# Mutating a minibinder against a HicA family toxin

The surface covered by the binder was a largely helical face of a type II toxin-antitoxin system HicA family toxin from Mesorhizobium, with hydrophobic side chains at its centre and charged ones around the edge. The binder, a 91-residue miniprotein, met this face mainly through its β-strands. All structures and outcomes described here were predicted by computation, and none was measured experimentally.

Target sequence: MAELTTAAEMANAAGIDADKFREALRGSDFPWHKRTDDWTVEIDSPEHESMRTVLVILLLKRKNGQAPDLKARDCPQR

Starting binder sequence: SPSSRYNIVDVALLIDERGRAPSAAMMVLARDPGRRLVDIDADELVNMTADEAARRIRRSMRRNGYRARIRSKPIRDGDEDYVYINARVIN

Folding the sequences together gives this model.
Amino acid sequence: MAELTTAAEMANAAGIDADKFREALRGSDFPWHKRTDDWTVEIDSPEHESMRTVLVILLLKRKNGQAPDLKARDCPQR
Amino acid sequence: SPSSRYNIVDVALLIDERGRAPSAAMMVLARDPGRRLVDIDADELVNMTADEAARRIRRSMRRNGYRARIRSKPIRDGDEDYVYINARVIN
């Protein structure tokens, strides 16, 4: 059985709001993403790595005092 | 063991506008309980090149008994440039 994770599980483990993480993921406009917003991926897949990349950058923005408000005018049209 | 779930170090480096050295860094670990992957924190990676940061991570992992496969890639997000570094245990 493939091991799976979700955006909510990753956000909870990192101590960040799951809605903010999902907003960042949507803003990255990954072509592999289905329209559902649970972001279920296989652990150790390229999709999982893409999500981890978004997560660590989001955490850096928070640490560095940059507010990742992806509901704002900066929400990408990617 | 090198599982996809554990024994991974993810690092983001924010590269300054002149492209020289990271002005900020973040590190996220996924590890088996009770295991120490590195003996450094993200603040130690500021003011060095991305290559220097990768070598520092590898050295710290080696000191803790791990051989690592390290990959890095540039990431552009808005007007900001980052380098993403992934270090995965392979022993």
């Amino acid at each position: 059985m493939a091991e799976l994770t979700t955006a909510a599980e990753m956000a909870n483990a990192a101590g960040i709001d799951a809605d903010k993480f999902r907003e960042a993921l949507r803003g990255s406009d990954f072509p592999w993403h289905k329209r559902t917003d649970d972001w279920t991926v296989e652990i150790d897949s390229p999709e999982h790595e893409s999500m981890r990349t978004v997560l660590v950058i989001l955490l850096l923005k928070r640490k560095n005092g940059q507010a990742p408000d992806l509901k704002a005018r900066d929400c990408p049209q990617r | 063991s090198p599982s996809s779930r554990y024994n991974i170090v993810d690092v983001a480096l924010l590269i300054d506008e002149r492209g020289r050295a990271p002005s900020a860094a973040m590190m996220v670990l996924a590890r088996d309980p009770g295991r120490r992957l590195v003996d450094i924190d993200a603040d130690e990676l500021v003011n060095m090149t991305a290559d220097e940061a990768a070598r520092r991570i590898r050295r710290s992992m080696r000191r803790n008994g791990y051989r690592a496969r390290i990959r890095s890639k540039p990431i552009r997000d808005g007007d900001e440039d980052y380098v993403y570094i992934n270090a995965r245990v392979i022993n």

In the starting model, binder A12, M26, V28, I75, Y82 and Y84 lay against a patch formed by target T53, V56, I57, L59 and L60. Around it, binder R5, D10, D43, R71, D77 and R88 formed salt bridges with target E3, R52, K63, E49, K61 and D44, respectively. Each round mutated the incumbent, the best design up to that point, and was judged against it.

## Round 1: S4->I

S4->I left computed binding about the same. The serine, in the binder's first helix, had only grazed target D44, and isoleucine found no stable partner, so its added hydrophobic surface apparently went unused. The starting design remained the incumbent.

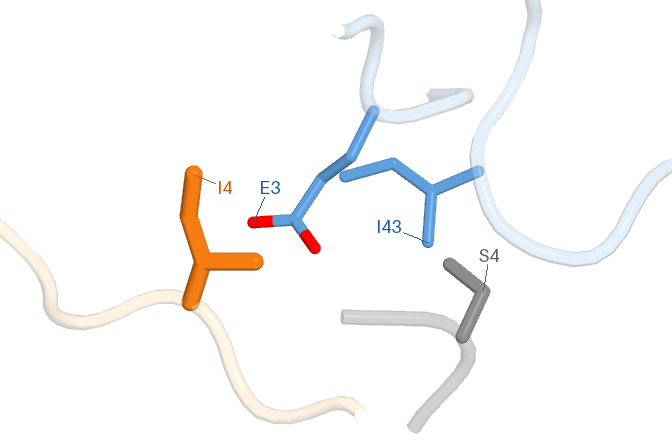
S4->I near target E3 and I43, with the old binder overlaid on the new pose, the old side chain in gray, the new in orange and target residues in blue. These views use one predicted model apiece and draw its polar contacts as dashes; the text counts only contacts that most of the models share.

## Round 2: I8->W

With I8->W, the modelled interaction got stronger. Isoleucine on the first strand had scarcely reached target R52, whereas tryptophan lay against D44, H48 and R52. Binder Y6 also gained contact with target E3. A broad aromatic ring can cover the flat faces of histidine and arginine, which plausibly contributed here. The mutation was carried forward.

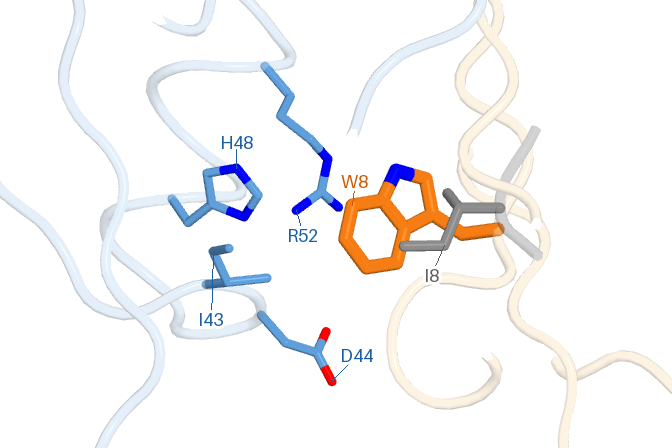
I8->W beside target I43, D44, H48 and R52.

## Round 3: W8->M + V28->F

W8->M + V28->F made little difference to predicted binding and was not kept. Of the tryptophan's target partners, methionine retained only R52, and binder Y6 lost its hold on E3. On the second strand, phenylalanine exchanged the valine's contact with target V56 for A13, A14, L55 and L59. Gains and losses may have cancelled, or both mutations may have been neutral.

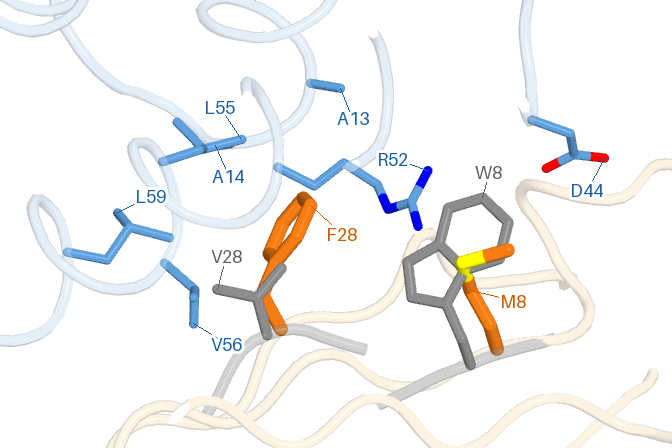
W8->M + V28->F among target A13, A14, D44, R52, L55, V56 and L59.

## Round 4: P22->V + I75->V

Computed binding went up with P22->V + I75->V, and this variant became the incumbent. Position 22, on the second strand, had no lasting target contact as either residue. On the third strand, the shorter V75 kept target I57 but gave up T53.

The pose also shifted. Binder S23 gained a hydrogen bond to target N64, the backbone hydrogen bond to K63 passed from binder A25 to A24, and A25 settled against L59, while binder M26 left V56 and L59. Replacing proline frees a backbone amide and may have let the strand rearrange, but the smaller residue at 75 could also have allowed the shift. Neither mutation was tested alone.

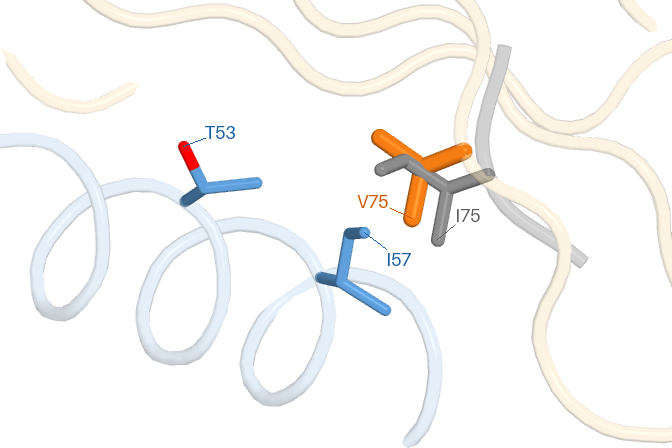
I75->V next to target T53 and I57.

## Round 5: A12->Y

A12->Y was expected to hurt binding severely and was rejected. The alanine, on the first strand, had nestled against target V56, I57 and L60. Tyrosine hydrogen-bonded to T53 but no longer touched L60, while binder K73 and Y84 lost their packing on T53 and V75 lost I57. The ring probably crowded a closely fitted centre, at a cost its hydrogen bond could not repay.

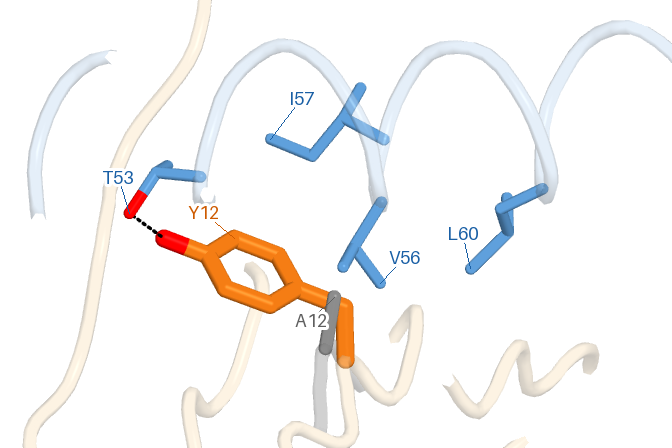
A12->Y facing target T53, V56, I57 and L60.

## Round 6: W8->I

Reverting with W8->I left the modelled interaction essentially unchanged, and the incumbent kept its tryptophan. Isoleucine lay against target R52 but not D44 or H48. This qualified round 2, since the ring's extra contacts gave no clear advantage here. Perhaps the shifted pose let a smaller side chain cover R52 adequately.

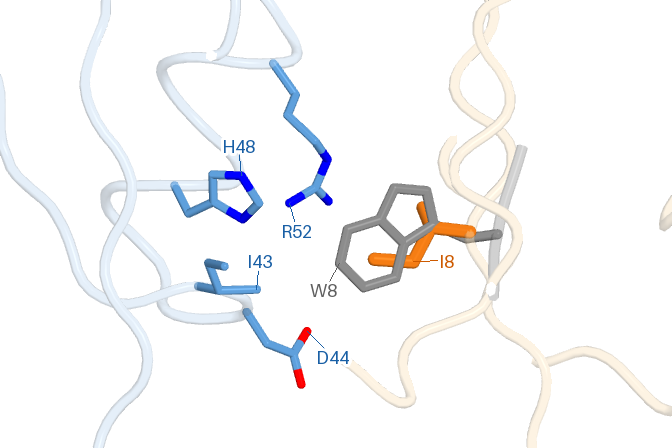
W8->I beside target I43, D44, H48 and R52.

## Round 7: D10->S + R88->F

D10->S + R88->F was expected to be a much weaker binder and was discarded. On the first strand, serine reduced the salt bridge with target R52 to a hydrogen bond. On the fourth, phenylalanine gave up the salt bridge with target D44 and made no stable contact instead. Binder Y6 and W8 gained hydrogen bonds to D44, and W8 moved from H48 to E49. Lost charge pairing was the likely cause, although the damage could not be divided between the mutations.

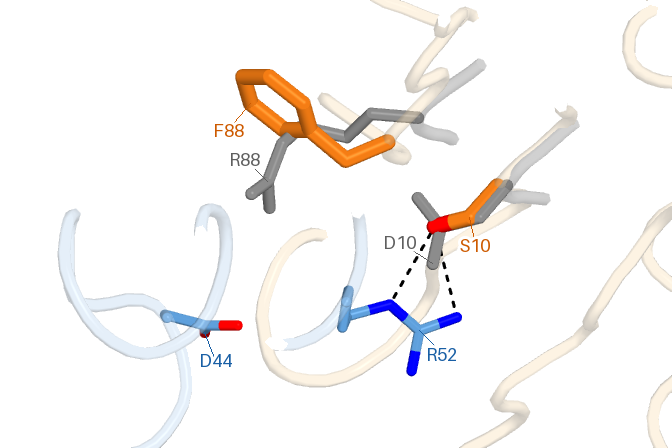
D10->S + R88->F with target D44 and R52.

## Round 8: A30->V

Predicted binding held steady after A30->V, which was not adopted. Neither residue at this loop position engaged the target, leaving the extra methyl groups nothing on the toxin to cover.

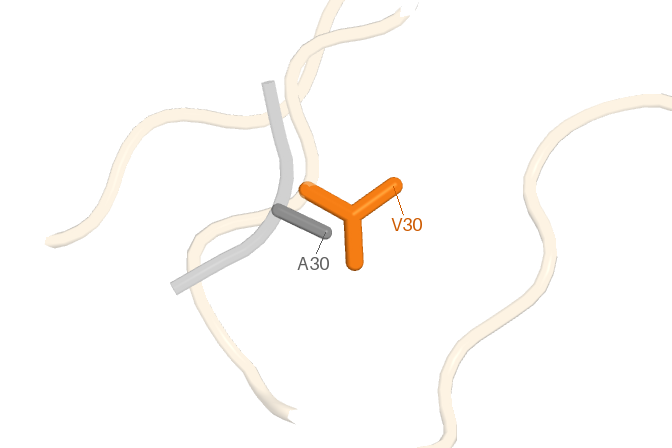
A30->V, with no target residue near enough to be drawn.

## Round 9: S1->G

S1->G had no appreciable effect on computed binding. The binder's flexible N-terminal residue formed no persistent target contact with or without its hydroxyl group, and the incumbent stood.

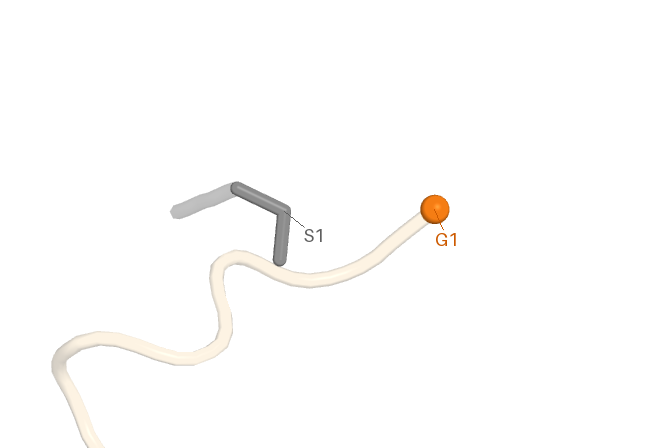
S1->G, with the old binder overlaid on the new pose and no target residue close enough to show.

## Round 10: S1->G + W8->I

Combining S1->G + W8->I was expected neither to help nor to hurt, as with each mutation separately. Position 1 stayed clear of the target, and I8 again retained only R52. Binder Y82 gained contact with target K61, while K73 lost its packing on T53. The pair was not kept.

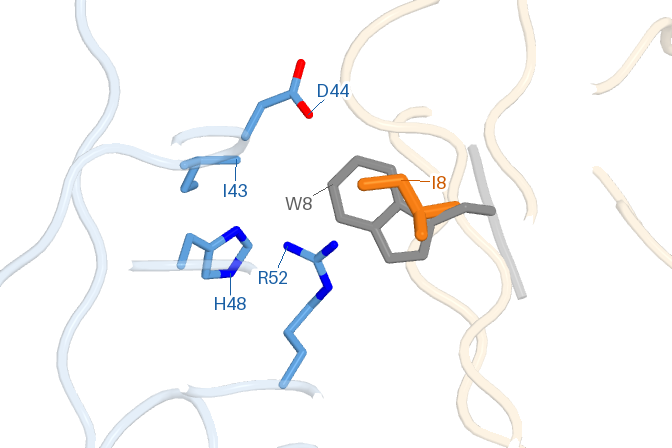
W8->I in the double mutant, beside target I43, D44, H48 and R52.

## Round 11: N47->G + N64->K

The modelled interaction was about as strong with N47->G + N64->K as without. Binder positions 47, in a loop, and 64, in the second helix, had no stable target contacts before or after, so the new positive charge went unpaired across the interface. Binder L14 came to rest on target L60 without evident benefit, and the incumbent was retained.

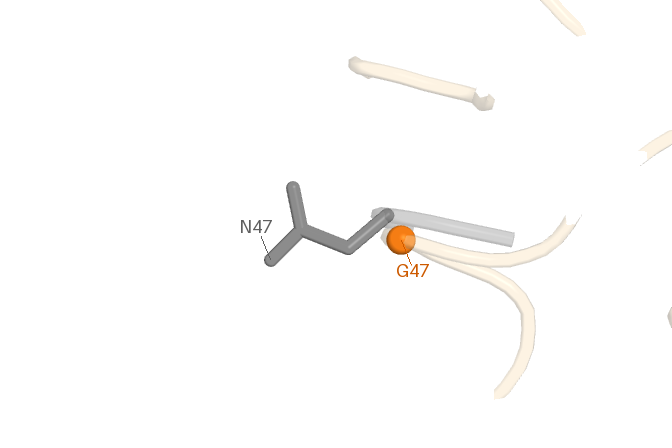
N47->G, with no target residue within drawing distance.

## Round 12: A12->R + A24->L

Computed binding fell sharply with A12->R + A24->L, which was rejected. Binder A12 had faced target V56, I57 and L60, and A24 had made the backbone hydrogen bond to K63. The variant could not be placed reliably on the target, so its contacts were unknown. A long, charged side chain would be expected to fit poorly in the hydrophobic centre, consistent with the crowding inferred in round 5, but the leucine may also have contributed.

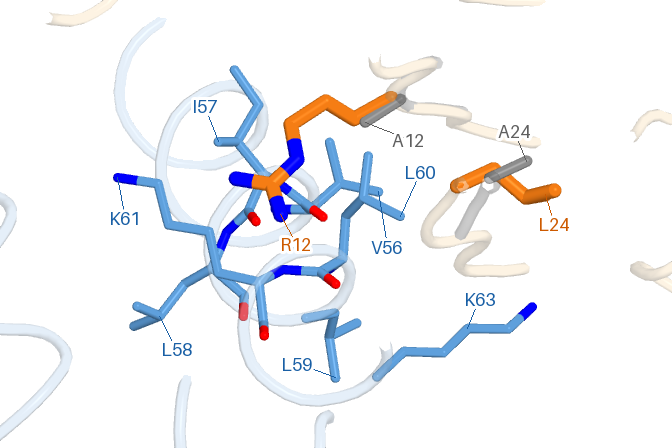
A12->R + A24->L overlaid on the earlier design's pose, near target V56, I57, L59, L60 and K63.

## Round 13: D43->K + N86->Q

Under D43->K + N86->Q, the modelled interaction got weaker, and the variant was dropped. Reversing the charge at binder loop position 43 removed the salt bridge to target K63. On the fourth strand, glutamine only brushed target E49 and R52, much as asparagine had brushed R52, and binder L14 again reached L60. The broken salt bridge was the more plausible explanation, though it was not isolated.

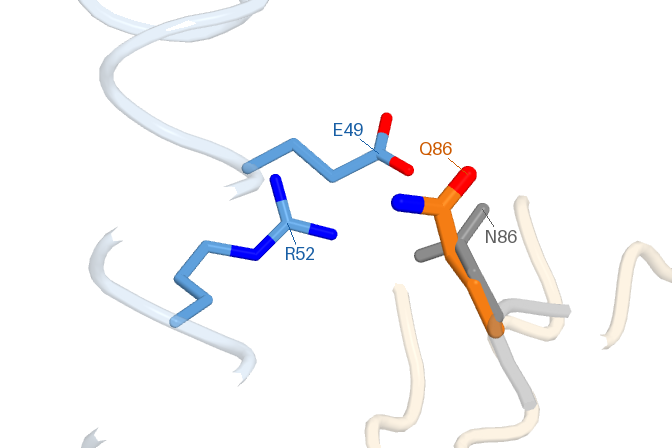
N86->Q near target E49 and R52.

## Round 14: N47->G

N47->G on its own left computed binding roughly level and was not carried forward. As in round 11, this loop position had no settled contact with the target, so removing the amide cost no interaction.

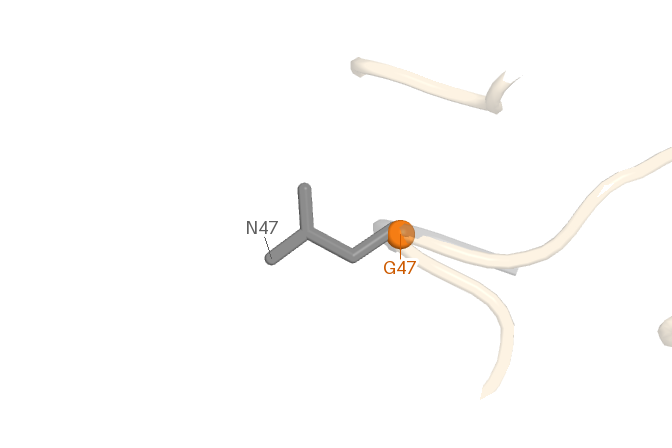
The single mutation N47->G, with no target residue close enough to appear.

## Round 15: D10->Y

D10->Y was predicted to be a far weaker binder and was set aside. Tyrosine still lay against target R52 and hydrogen-bonded to it, but the salt bridge was gone. Binder W8 lost target D44 and H48, and Y6 lost I43. New hydrogen bonds from binder S4 to D44, and from Y84 and N86 to E49, did not compensate. Together with round 7, this suggested that R52 needed a negative partner, for which a neutral hydroxyl, small or bulky, was a poor substitute.

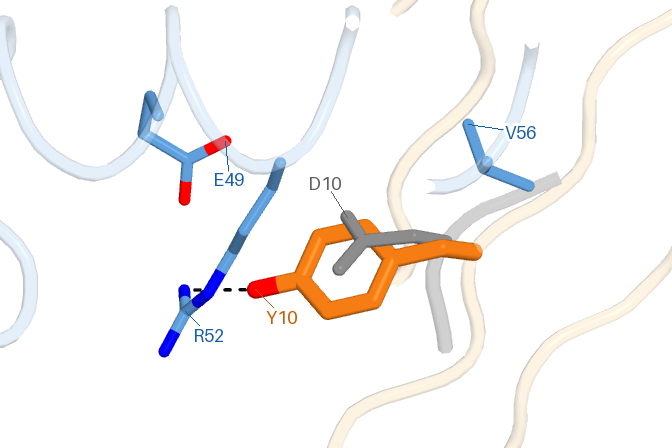
D10->Y among target E49, R52 and V56.

## Round 16: V11->M

With V11->M, predicted binding hardly moved. Both side chains merely skimmed target V56, as might be expected on a strand, where residue 11 points away from the face carrying D10 and A12. A new salt bridge between binder R31 and target E3 brought no clear gain, and the incumbent stayed.

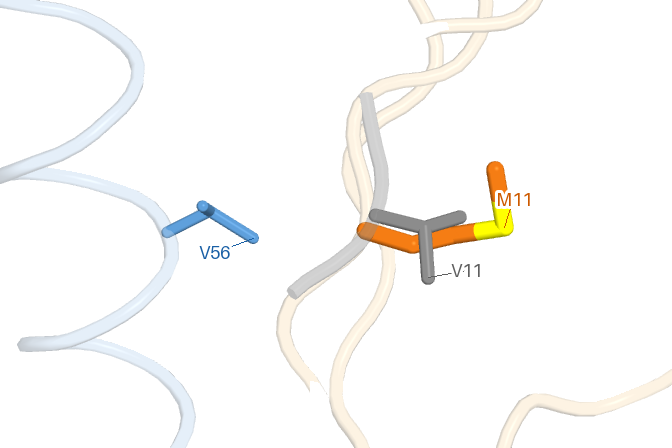
V11->M near target V56.

## Round 17: Y6->K + L13->V

Y6->K + L13->V left the modelled interaction much as it was and was not adopted. In the first helix, lysine kept the tyrosine's contact with target D44 but lost E3 and I43. Position 13, on the first strand, remained at the fringe of target L60. The tyrosine's wider packing thus appeared dispensable, although a positive charge near acidic residues may have offset its loss.

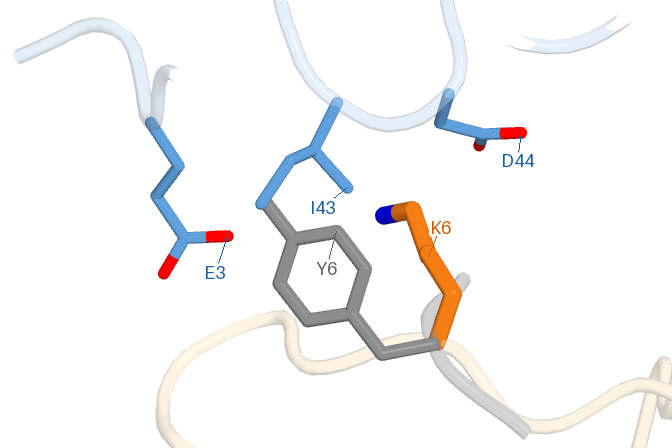
Y6->K beside target E3, I43 and D44.

## The best design

The best design was the incumbent from round 4, carrying I8->W + P22->V + I75->V. Its interface was predicted with confidence, and it was expected to be a much stronger binder than the starting design.

Final binder sequence: SPSSRYNWVDVALLIDERGRAVSAAMMVLARDPGRRLVDIDADELVNMTADEAARRIRRSMRRNGYRARIRSKPVRDGDEDYVYINARVIN

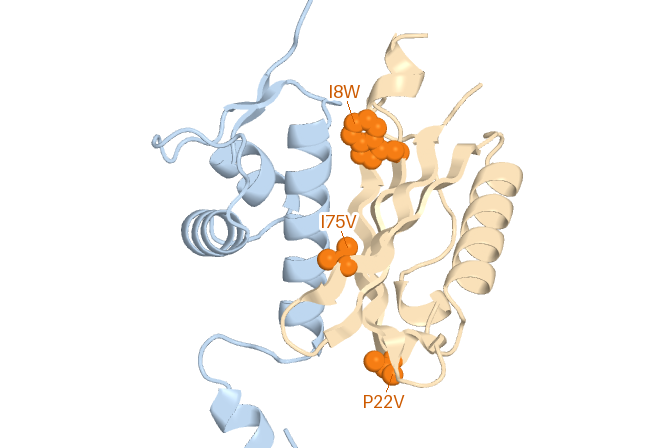
The whole final complex, with the target in pale blue, the binder in pale orange and the side chains that differ from the start as orange spheres.

## What the predictions favored

At the centre, the predictions favored a close hydrophobic fit over target L55, V56, I57, L59 and L60, supplied by binder A12, A25, M27, V75, Y82 and Y84. Position 12 appeared to need a small side chain, since both variants with a large one fared very poorly. Valines at 22 and 75 were favored as a pair, in a pose where binder S23 and the A24 backbone hydrogen-bonded to target N64 and K63.

Around the edge, the predictions favored complementary charge. The clearest case was aspartate at binder position 10, opposite target R52. Binder D43 opposite K63 and R88 opposite D44 also seemed worth keeping, though each was changed only alongside another mutation. Binder R5 paired with target D44, R71 and K73 with E49, and D77 with K61, but these positions were never varied.

Position 8 suited a hydrophobic side chain able to cover target R52. Tryptophan was expected to help in the starting design, but isoleucine did about as well later. Mutations at binder positions 1, 4, 6, 11, 13, 30, 47 and 64 offered no clear gain. The changes to avoid, according to the predictions, were adding bulk at the centre and trading salt bridges at the rim for neutral hydrogen bonds or like charges.